# Substitutions in a minibinder against a SecC motif-containing protein

The target was a SecC motif-containing protein from Thiomicrospira.

Target sequence: MNPNTATTPEELMRSRYAAFERKDFDYLVMTETNPEPMDADTKVWLASLTWCRLEIISAQGQQVEFNAYHLEQGVPYCLHERSDFVQNAQGQWLYDKGEVERIKLTIGRNDPCICQSGKKFKKCCGA

Starting binder: QKEERYSVEKAPSSAAAILFLHFASEITIDSEEDIKTIEELKELLKKGKKKEFLKVLKKFKKKKQ

The two are predicted to dock like this:
């Protein structure tokens, strides 16, 4: 399991995004202020997502606003969140809570890919 | 391009919030009872009551099938 070495809320959010990509759900749980084990059905469903790009919109004080682009069964979505972070008694940054929305995207096969590779969607994340 | 939006506030569990938003995007709201259940799910998310959230969600999924 990767340790929590984040020194800022932004570093923590980037490490959590990387954990979503590698399906390290224990890391996600241990970096939350109210850590409870994740049930198996939720793990299976989250593992079915393909994460394409993290875009940090702002990182100020104890807040990070970001977009996390992903596919669910080939369908593109944007997860937009304003997240609050806190430090525990040991000074470690933890995810506290978020205002989360999930936006289904309409992307044409020949449109630029959401990952910003410069390739068409059909030849990149939508392959 | 068209966008469909669903949202949740003050969710202390990212996984549960994402799961709820996935489910909400796939159902049709047919009644006042459905609206009340959606609001109950959101409140359970805000309170971090993950076990109760999953129970209510599973029941609602079965009802909507």
């Amino acid at each position: 399991m990767n340790p929590n070495t984040a020194t800022t809320p932004e570093e923590l959010m980037r490490s959590r995004y990387a954990a979503f990509e590698r399906k390290d759900f224990d890391y996600l749980v241990m970096t939350e202020t109210n850590p409870e084990p994740m049930d198996a059905d939720t793990k299976v469903w989250l593992a079915s997502l393909t994460w394409c790009r993290l875009e940090i919109i702002s990182a100020q004080g104890q807040q990070v606003e970001f977009n996390a682009y992903h596919l669910e069964q080939g369908v593109p979505y944007c997860l937009h969140e304003r997240s609050d972070f806190v430090q525990n008694a040991q000074g470690q940054w933890l995810y506290d809570k978020g205002e989360v929305e999930r936006i289904k995207l309409t992307i044409g096969r020949n449109d630029p890919c959401i990952c910003q590779s410069g390739k068409k969607f059909k030849k990149c994340c939508g392959a | 391009q068209k966008e469909e939006r669903y949202s949740v506030e003050k969710a202390p569990s990212s996984a549960a919030a994402i799961l709820f938003l996935h489910f909400a995007s796939e159902i049709t709201i047919d009644s006042e009872e459905d609206i009340k259940t959606i609001e109950e799910l959101k409140e359970l998310l805000k309170k971090g009551k993950k076990k109760e959230f999953l129970k209510v969600l599973k029941k609602f999924k079965k009802k909507k099938q």

All structures and outcomes were computed rather than measured, with each effect judged by comparing predicted interfaces.

## E4D + S13N + S14Q

E4D + S13N + S14Q appeared to improve predicted binding over the starting binder. In the binder's first helix, S14 had hydrogen-bonded to target R16 and, through its backbone, to target E32. The longer glutamine kept those bonds, added one to target E81 and packed against target F20 and Y95. In the preceding loop, N13 turned a marginal contact with target E32 into a hydrogen bond, while position 4 made no lasting contact in either form.

Elsewhere, binder H22 and K50 gained hydrogen bonds to target W45 and the P37 backbone, while binder A11 and A15 lost contacts with target Y95 and M38. Glutamine's reach plausibly helped, but its share was not isolated. All three substitutions were carried forward.

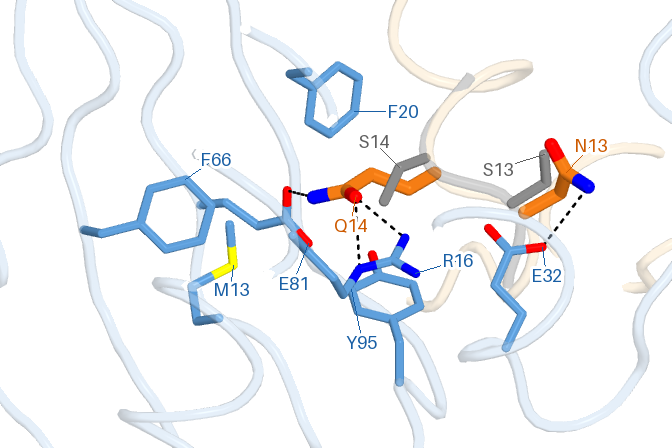
S14Q and S13N are shown with old side chains in gray, new ones in orange and target residues, including R16, F20, E32, E81 and Y95, in blue. In every panel, a dashed line is a polar contact in that particular model; the discussion ignores those that don't recur across predictions.

## N13R + I18E + K50F

Compared with the best design so far, N13R + I18E + K50F was predicted to reduce affinity sharply. The binder could not be placed reliably, so its new contacts were unknown. In the first helix, I18 had rested against target F20, W45 and L79, a nonpolar patch where burying a glutamate would probably be costly. The other substitutions also replaced hydrogen-bonding residues, leaving the cause unresolved. The candidate was discarded.

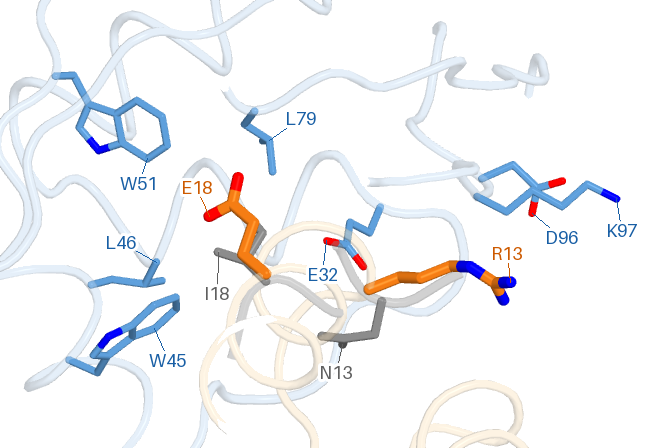
I18E and N13R are shown with target residues including E32, W45, W51 and L79.

## A11L + Q14K + L54N

Relative to the best design so far, the binder carrying A11L + Q14K + L54N showed a large loss of predicted affinity. No dependable complex emerged, and it was dropped. Unlike glutamine, a lysine side chain cannot accept a hydrogen bond, and its charge might have been repelled by target R16. Enlarging binder A11, on the strand beside target G98, or replacing L54, which had leaned on target D39 from the third helix, could also have contributed.

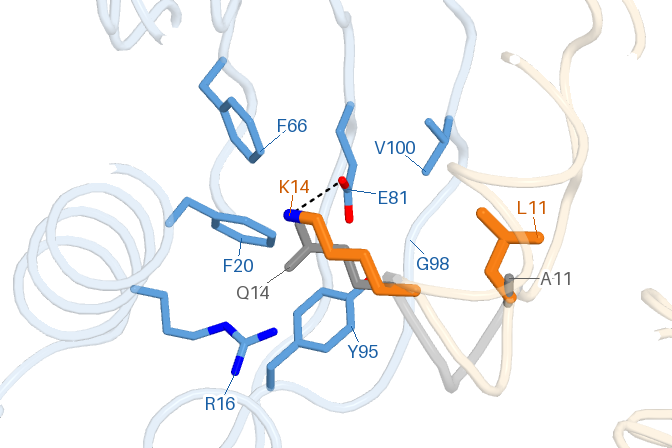
Q14K and A11L are shown with target residues including R16, E81, Y95 and G98.

## K10M + Q14T + E26N

In the model, K10M + Q14T + E26N appeared to leave the binder far worse at binding than the best design so far. Its position on the target became uncertain. Short, branched threonine probably could not span target R16 and E81 as Q14 had. However, binder K10 had lain against target K97 and binder E26 had grazed target Y77, so no single substitution could be blamed. None was kept.

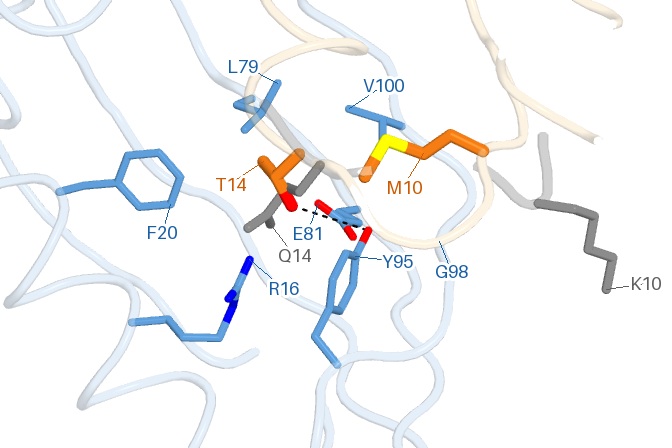
Q14T and K10M are shown with target residues including R16, F20, E81 and G98.

## K10M

K10M alone was expected to weaken binding relative to the best design so far. Like lysine, methionine packed against target K97 and kept the strand's backbone hydrogen bond to target G98. Farther away, binder H22 lost its hydrogen bond to target W45, but the local contacts did not explain the decline. The loss was smaller than in the preceding candidate, suggesting that Q14T, E26N or both had done further harm there. Lysine was retained.

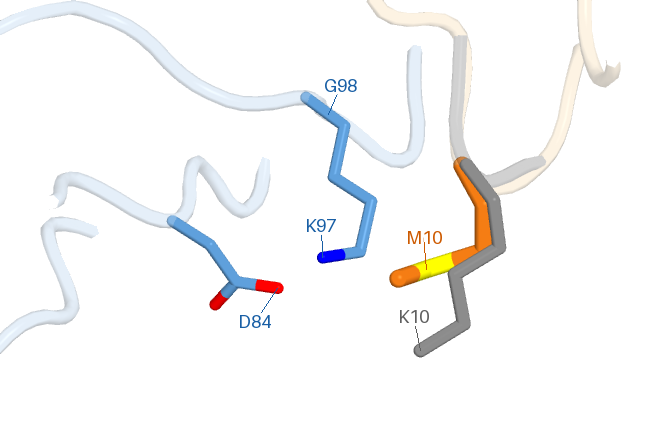
K10M is shown with target D84, K97 and G98.

## V8A + Q14H + I18T

V8A + Q14H + I18T appeared to impair predicted binding severely compared with the best design so far. No trustworthy arrangement was obtained. Binder V8 had bonded to target V100 through its backbone, which alanine could in principle also do. Likelier explanations were that rigid histidine fitted the glutamine site poorly, or that threonine offered too little nonpolar surface to target F20, W45 and L79. The candidate was set aside.

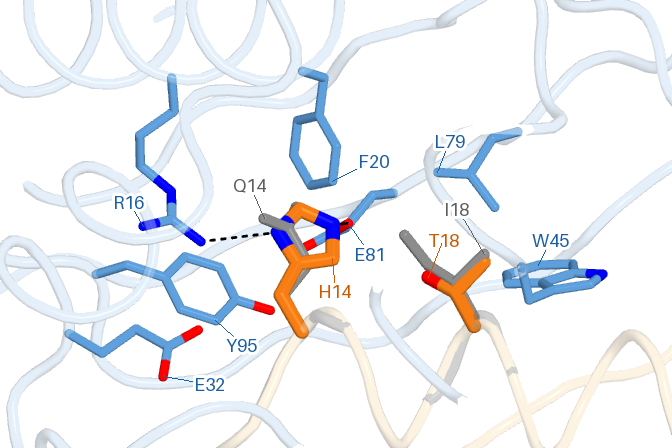
Q14H and I18T are shown with target residues including R16, F20, W45, L79 and E81.

## Y6F + E9Y + L21S

Against the best design so far, Y6F + E9Y + L21S was predicted to reduce affinity greatly. The model found no convincing placement. Binder Y6 had paired with the backbone of target R102, and binder E9 had sat near the like charge of target E99. Any relief of that repulsion was apparently outweighed, perhaps because a small polar serine could not replace L21, which had covered target V100, E101 and R102 from the first helix. These substitutions were dropped.

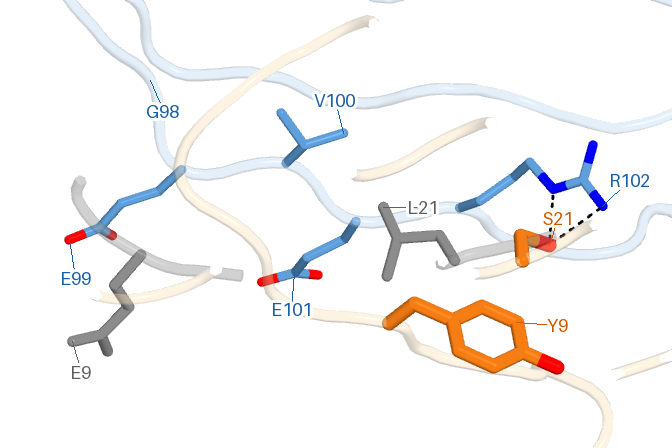
L21S and E9Y are shown with target G98 through R102.

## I18Y

In comparison to the best design so far, the binder carrying I18Y showed a gain in predicted affinity. Tyrosine preserved isoleucine's contacts with target F20, W45 and L79, extended them to W51 and V100, and hydrogen-bonded to target E81. Its chemistry seemed to match both parts of the pocket, with a ring for the nonpolar walls and a hydroxyl for the carboxylate. As the only change, I18Y could be credited with the gain, and it was carried forward.

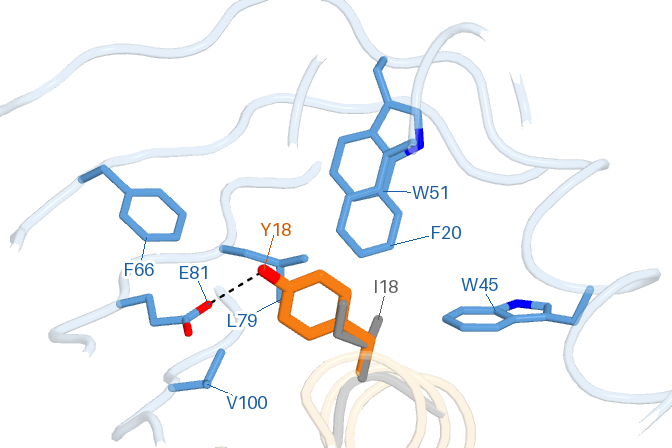
I18Y is shown with target F20, W45, W51, F66, L79, E81 and V100.

## K10G

In the model, K10G appeared to leave the binder about as good at binding as the best design so far. Glycine gave up the packing against target K97 but kept the backbone bond to target G98. The lysine side chain therefore seemed dispensable, making lost charge an unlikely explanation for the earlier K10M result. With no clear gain, K10 stayed.

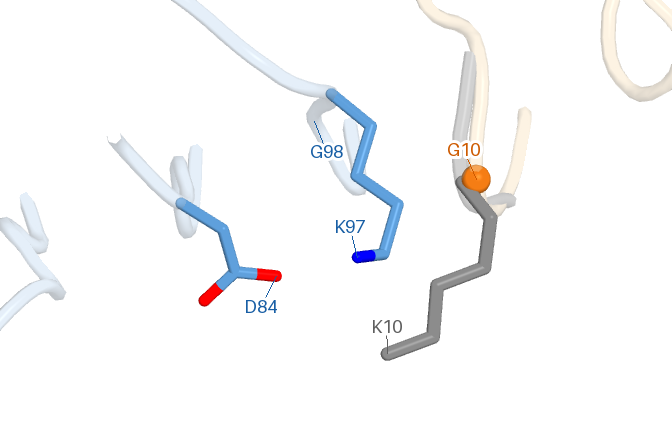
K10G is shown with target D84, K97 and G98.

## E3P + E9K + P12K

E3P + E9K + P12K was expected to weaken binding greatly relative to the best design so far. Binder position 3 still made no stable contact. At positions that had only skimmed the target, K9 now packed against target E99, and K12, in the loop after the strand, formed a salt bridge with target E36. These favorable-looking contacts did not account for the loss, a reminder that a new salt bridge need not mean a better design. The candidate was discarded.

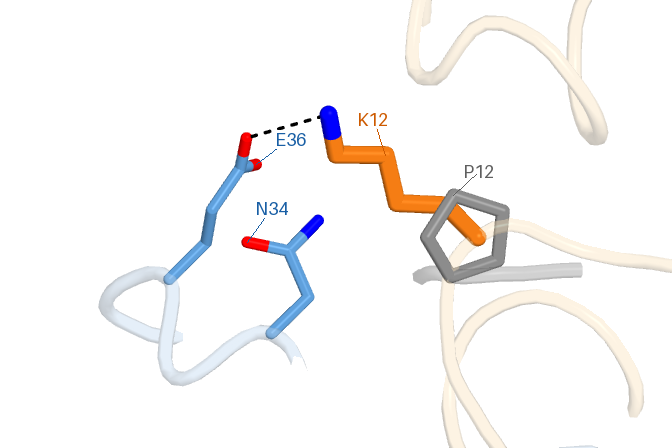
P12K is shown near target N34 and E36, with the old binder superimposed on the new pose.

## Y18R

Y18R appeared to impair predicted binding compared with the best design so far. Arginine still lay against target F20, W45 and L79 and formed a salt bridge with E81, but it lost tyrosine's contacts with target W51 and V100. Binder S7 also stopped packing against target E101. Charge pairing probably could not repay the poorer filling of the pocket and the cost of taking a charged group out of water. Y18 was retained.

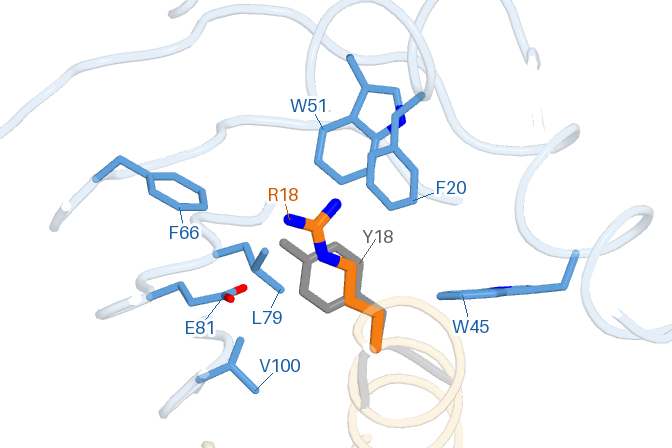
Y18R is shown with target residues including F20, W45, W51, E81 and V100.

## K2N + P12K + K50I

Compared with the best design so far, K2N + P12K + K50I was predicted to enhance affinity. Where binder P12 had made only glancing contacts, the backbone of K12 hydrogen-bonded to target N34, as did that of binder G48. In the third helix, I50 stayed against target E36 but gave up lysine's hydrogen bonds to the E36 and P37 backbone. Binder position 2 lost a faint contact with target E99, against which binder E9 now packed.

Replacing proline frees a backbone NH and loosens a loop, which may have helped it meet target N34. Yet P12K had also belonged to a much poorer candidate, so the credit went to the combination. All three substitutions were carried forward.

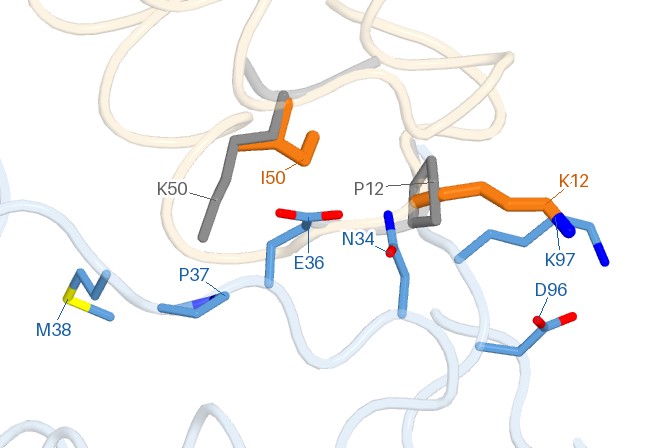
P12K and K50I are shown with target residues including N34, E36 and P37.

## L57I

Relative to the best design so far, the binder carrying L57I showed essentially no change in predicted affinity. Neither side chain at this third-helix position touched the target consistently. Binder N13 gained a hydrogen bond to the target N34 backbone, while binder K10 and E26 lost contacts with target K97 and Y77. A conservative exchange outside the interface seemed to matter little, and it was not adopted.

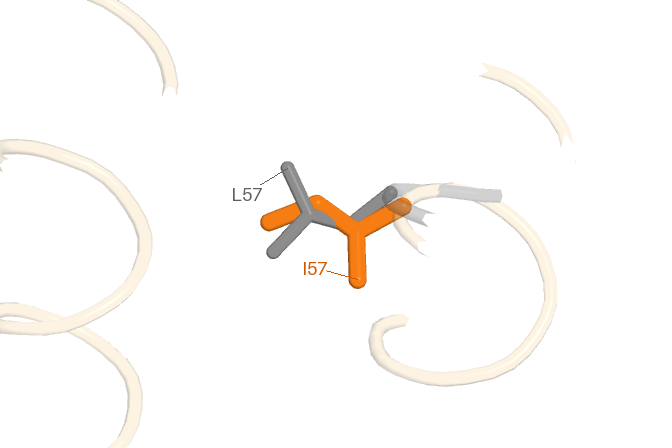
L57I is shown with no target residue near enough to be drawn.

## V8I + L19R + L54K

In the model, V8I + L19R + L54K appeared to leave the binder no clearly better or worse at binding than the best design so far. Binder I8 kept the backbone bond to target V100 but lost valine's packing there. Binder R19 added target T42 to leucine's contact with W45. Binder K54 remained against target D39 and gained a salt bridge to E36 and a hydrogen bond to the P37 backbone.

Other gains included a salt bridge from binder K61 to target D41, but binder H22 no longer packed against target E72, and binder E26 lost its bond to target Y77. Gains and losses may have cancelled. The candidate was not kept.

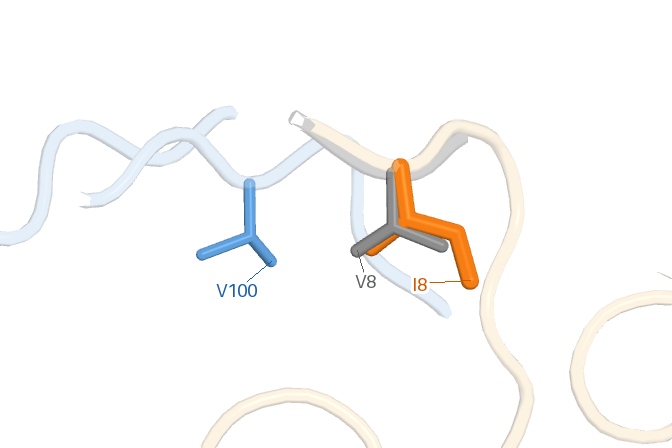
V8I is shown with target V100.

## A11N + A15L + Y18L

A11N + A15L + Y18L was expected to weaken binding markedly relative to the best design so far. Binder N11 added hydrogen bonds to target Y95 and G98, and L15 reached target F20, L28 and M38 where alanine had made little contact. Binder L18 packed against target W45, L46, W51 and L79, but lacked tyrosine's contacts with F20 and V100 and its bond to E81. Binder H22 also lost packing with target E72, and E26 its bond to target Y77. Removing tyrosine was a plausible cause, though crowding by the two enlarged residues could not be excluded. The candidate was dropped.

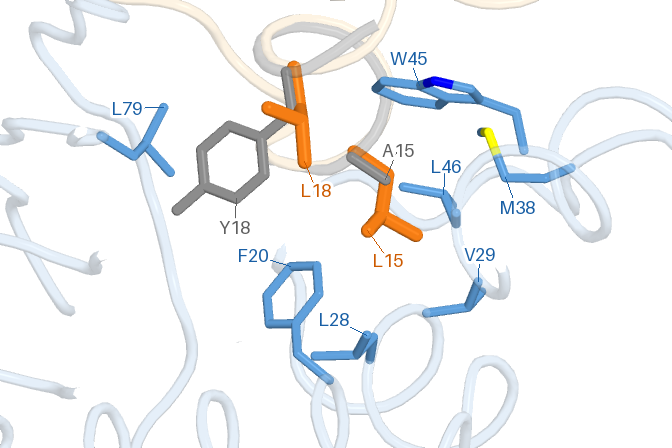
Y18L and A15L are shown with target residues including F20, L28, M38, W45 and L79.

## S7K

S7K appeared to have little effect on predicted binding compared with the best design so far. On the binder's strand, lysine kept serine's contact with target E101 and added packing and a salt bridge with target E99. Water competes for surface charges, and a flexible lysine is costly to immobilize, which may explain the lack of benefit. S7 was retained.

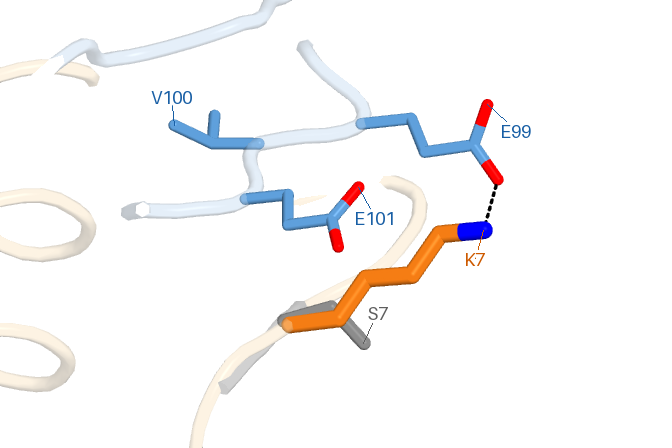
S7K is shown with target E99, V100 and E101.

## L21K

Against the best design so far, L21K was predicted to reduce affinity sharply. Leucine had covered target V100, E101 and R102, whereas lysine packed only against E101. The binder shifted, its Y6 and V8 lost their backbone bonds to target R102 and V100, and its S7 came away from target E101. This single substitution suggested that nonpolar packing from the helix held the neighboring strand pairing in place. Leucine was kept.

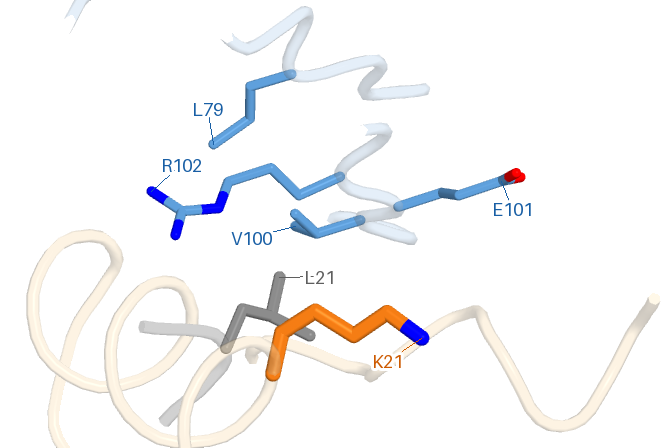
L21K is shown with target L79, V100, E101 and R102.

## K2N + E4D + P12K + S13N + S14Q + I18Y + K50I

The best design overall combined these substitutions. Its interface was modelled with confidence, and it was predicted to bind far better than the starting binder.

Final binder: QNEDRYSVEKAKNQAAAYLFLHFASEITIDSEEDIKTIEELKELLKKGKIKEFLKVLKKFKKKKQ

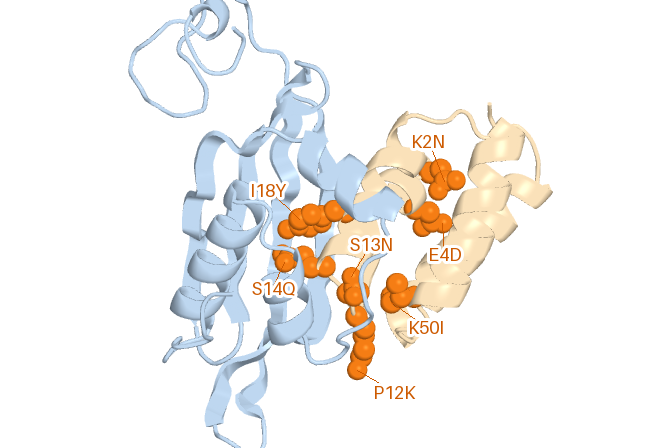
The whole final complex is shown with the target in pale blue, the binder in pale orange and side chains that differ from the start as orange spheres.

The predictions favored an interface carried by binder positions 14, 18 and 21 along one helix face. At 18, tyrosine beat isoleucine and arginine directly, apparently by filling the pocket of target F20, W45, W51, L79 and V100 while bonding to E81. At 21, they favored nonpolar leucine over target V100 to R102. At 14, they favored a long, neutral glutamine linking target R16 and E81, although this position was never varied alone.

Around this core, the favored design paired the backbone of binder positions 6, 8, 10 and 11 with target R102, V100 and G98, set binder H22 against target W45 and E72, and met target N34 with loop backbones. The predictions argued against lysine at 21, arginine at 18 and methionine at 10 and, less certainly, against replacing Q14 or putting smaller side chains at 18 or 21. Added peripheral salt bridges brought no clear predicted benefit, so the priorities were a well-filled pocket, matched polar groups and intact strand pairing.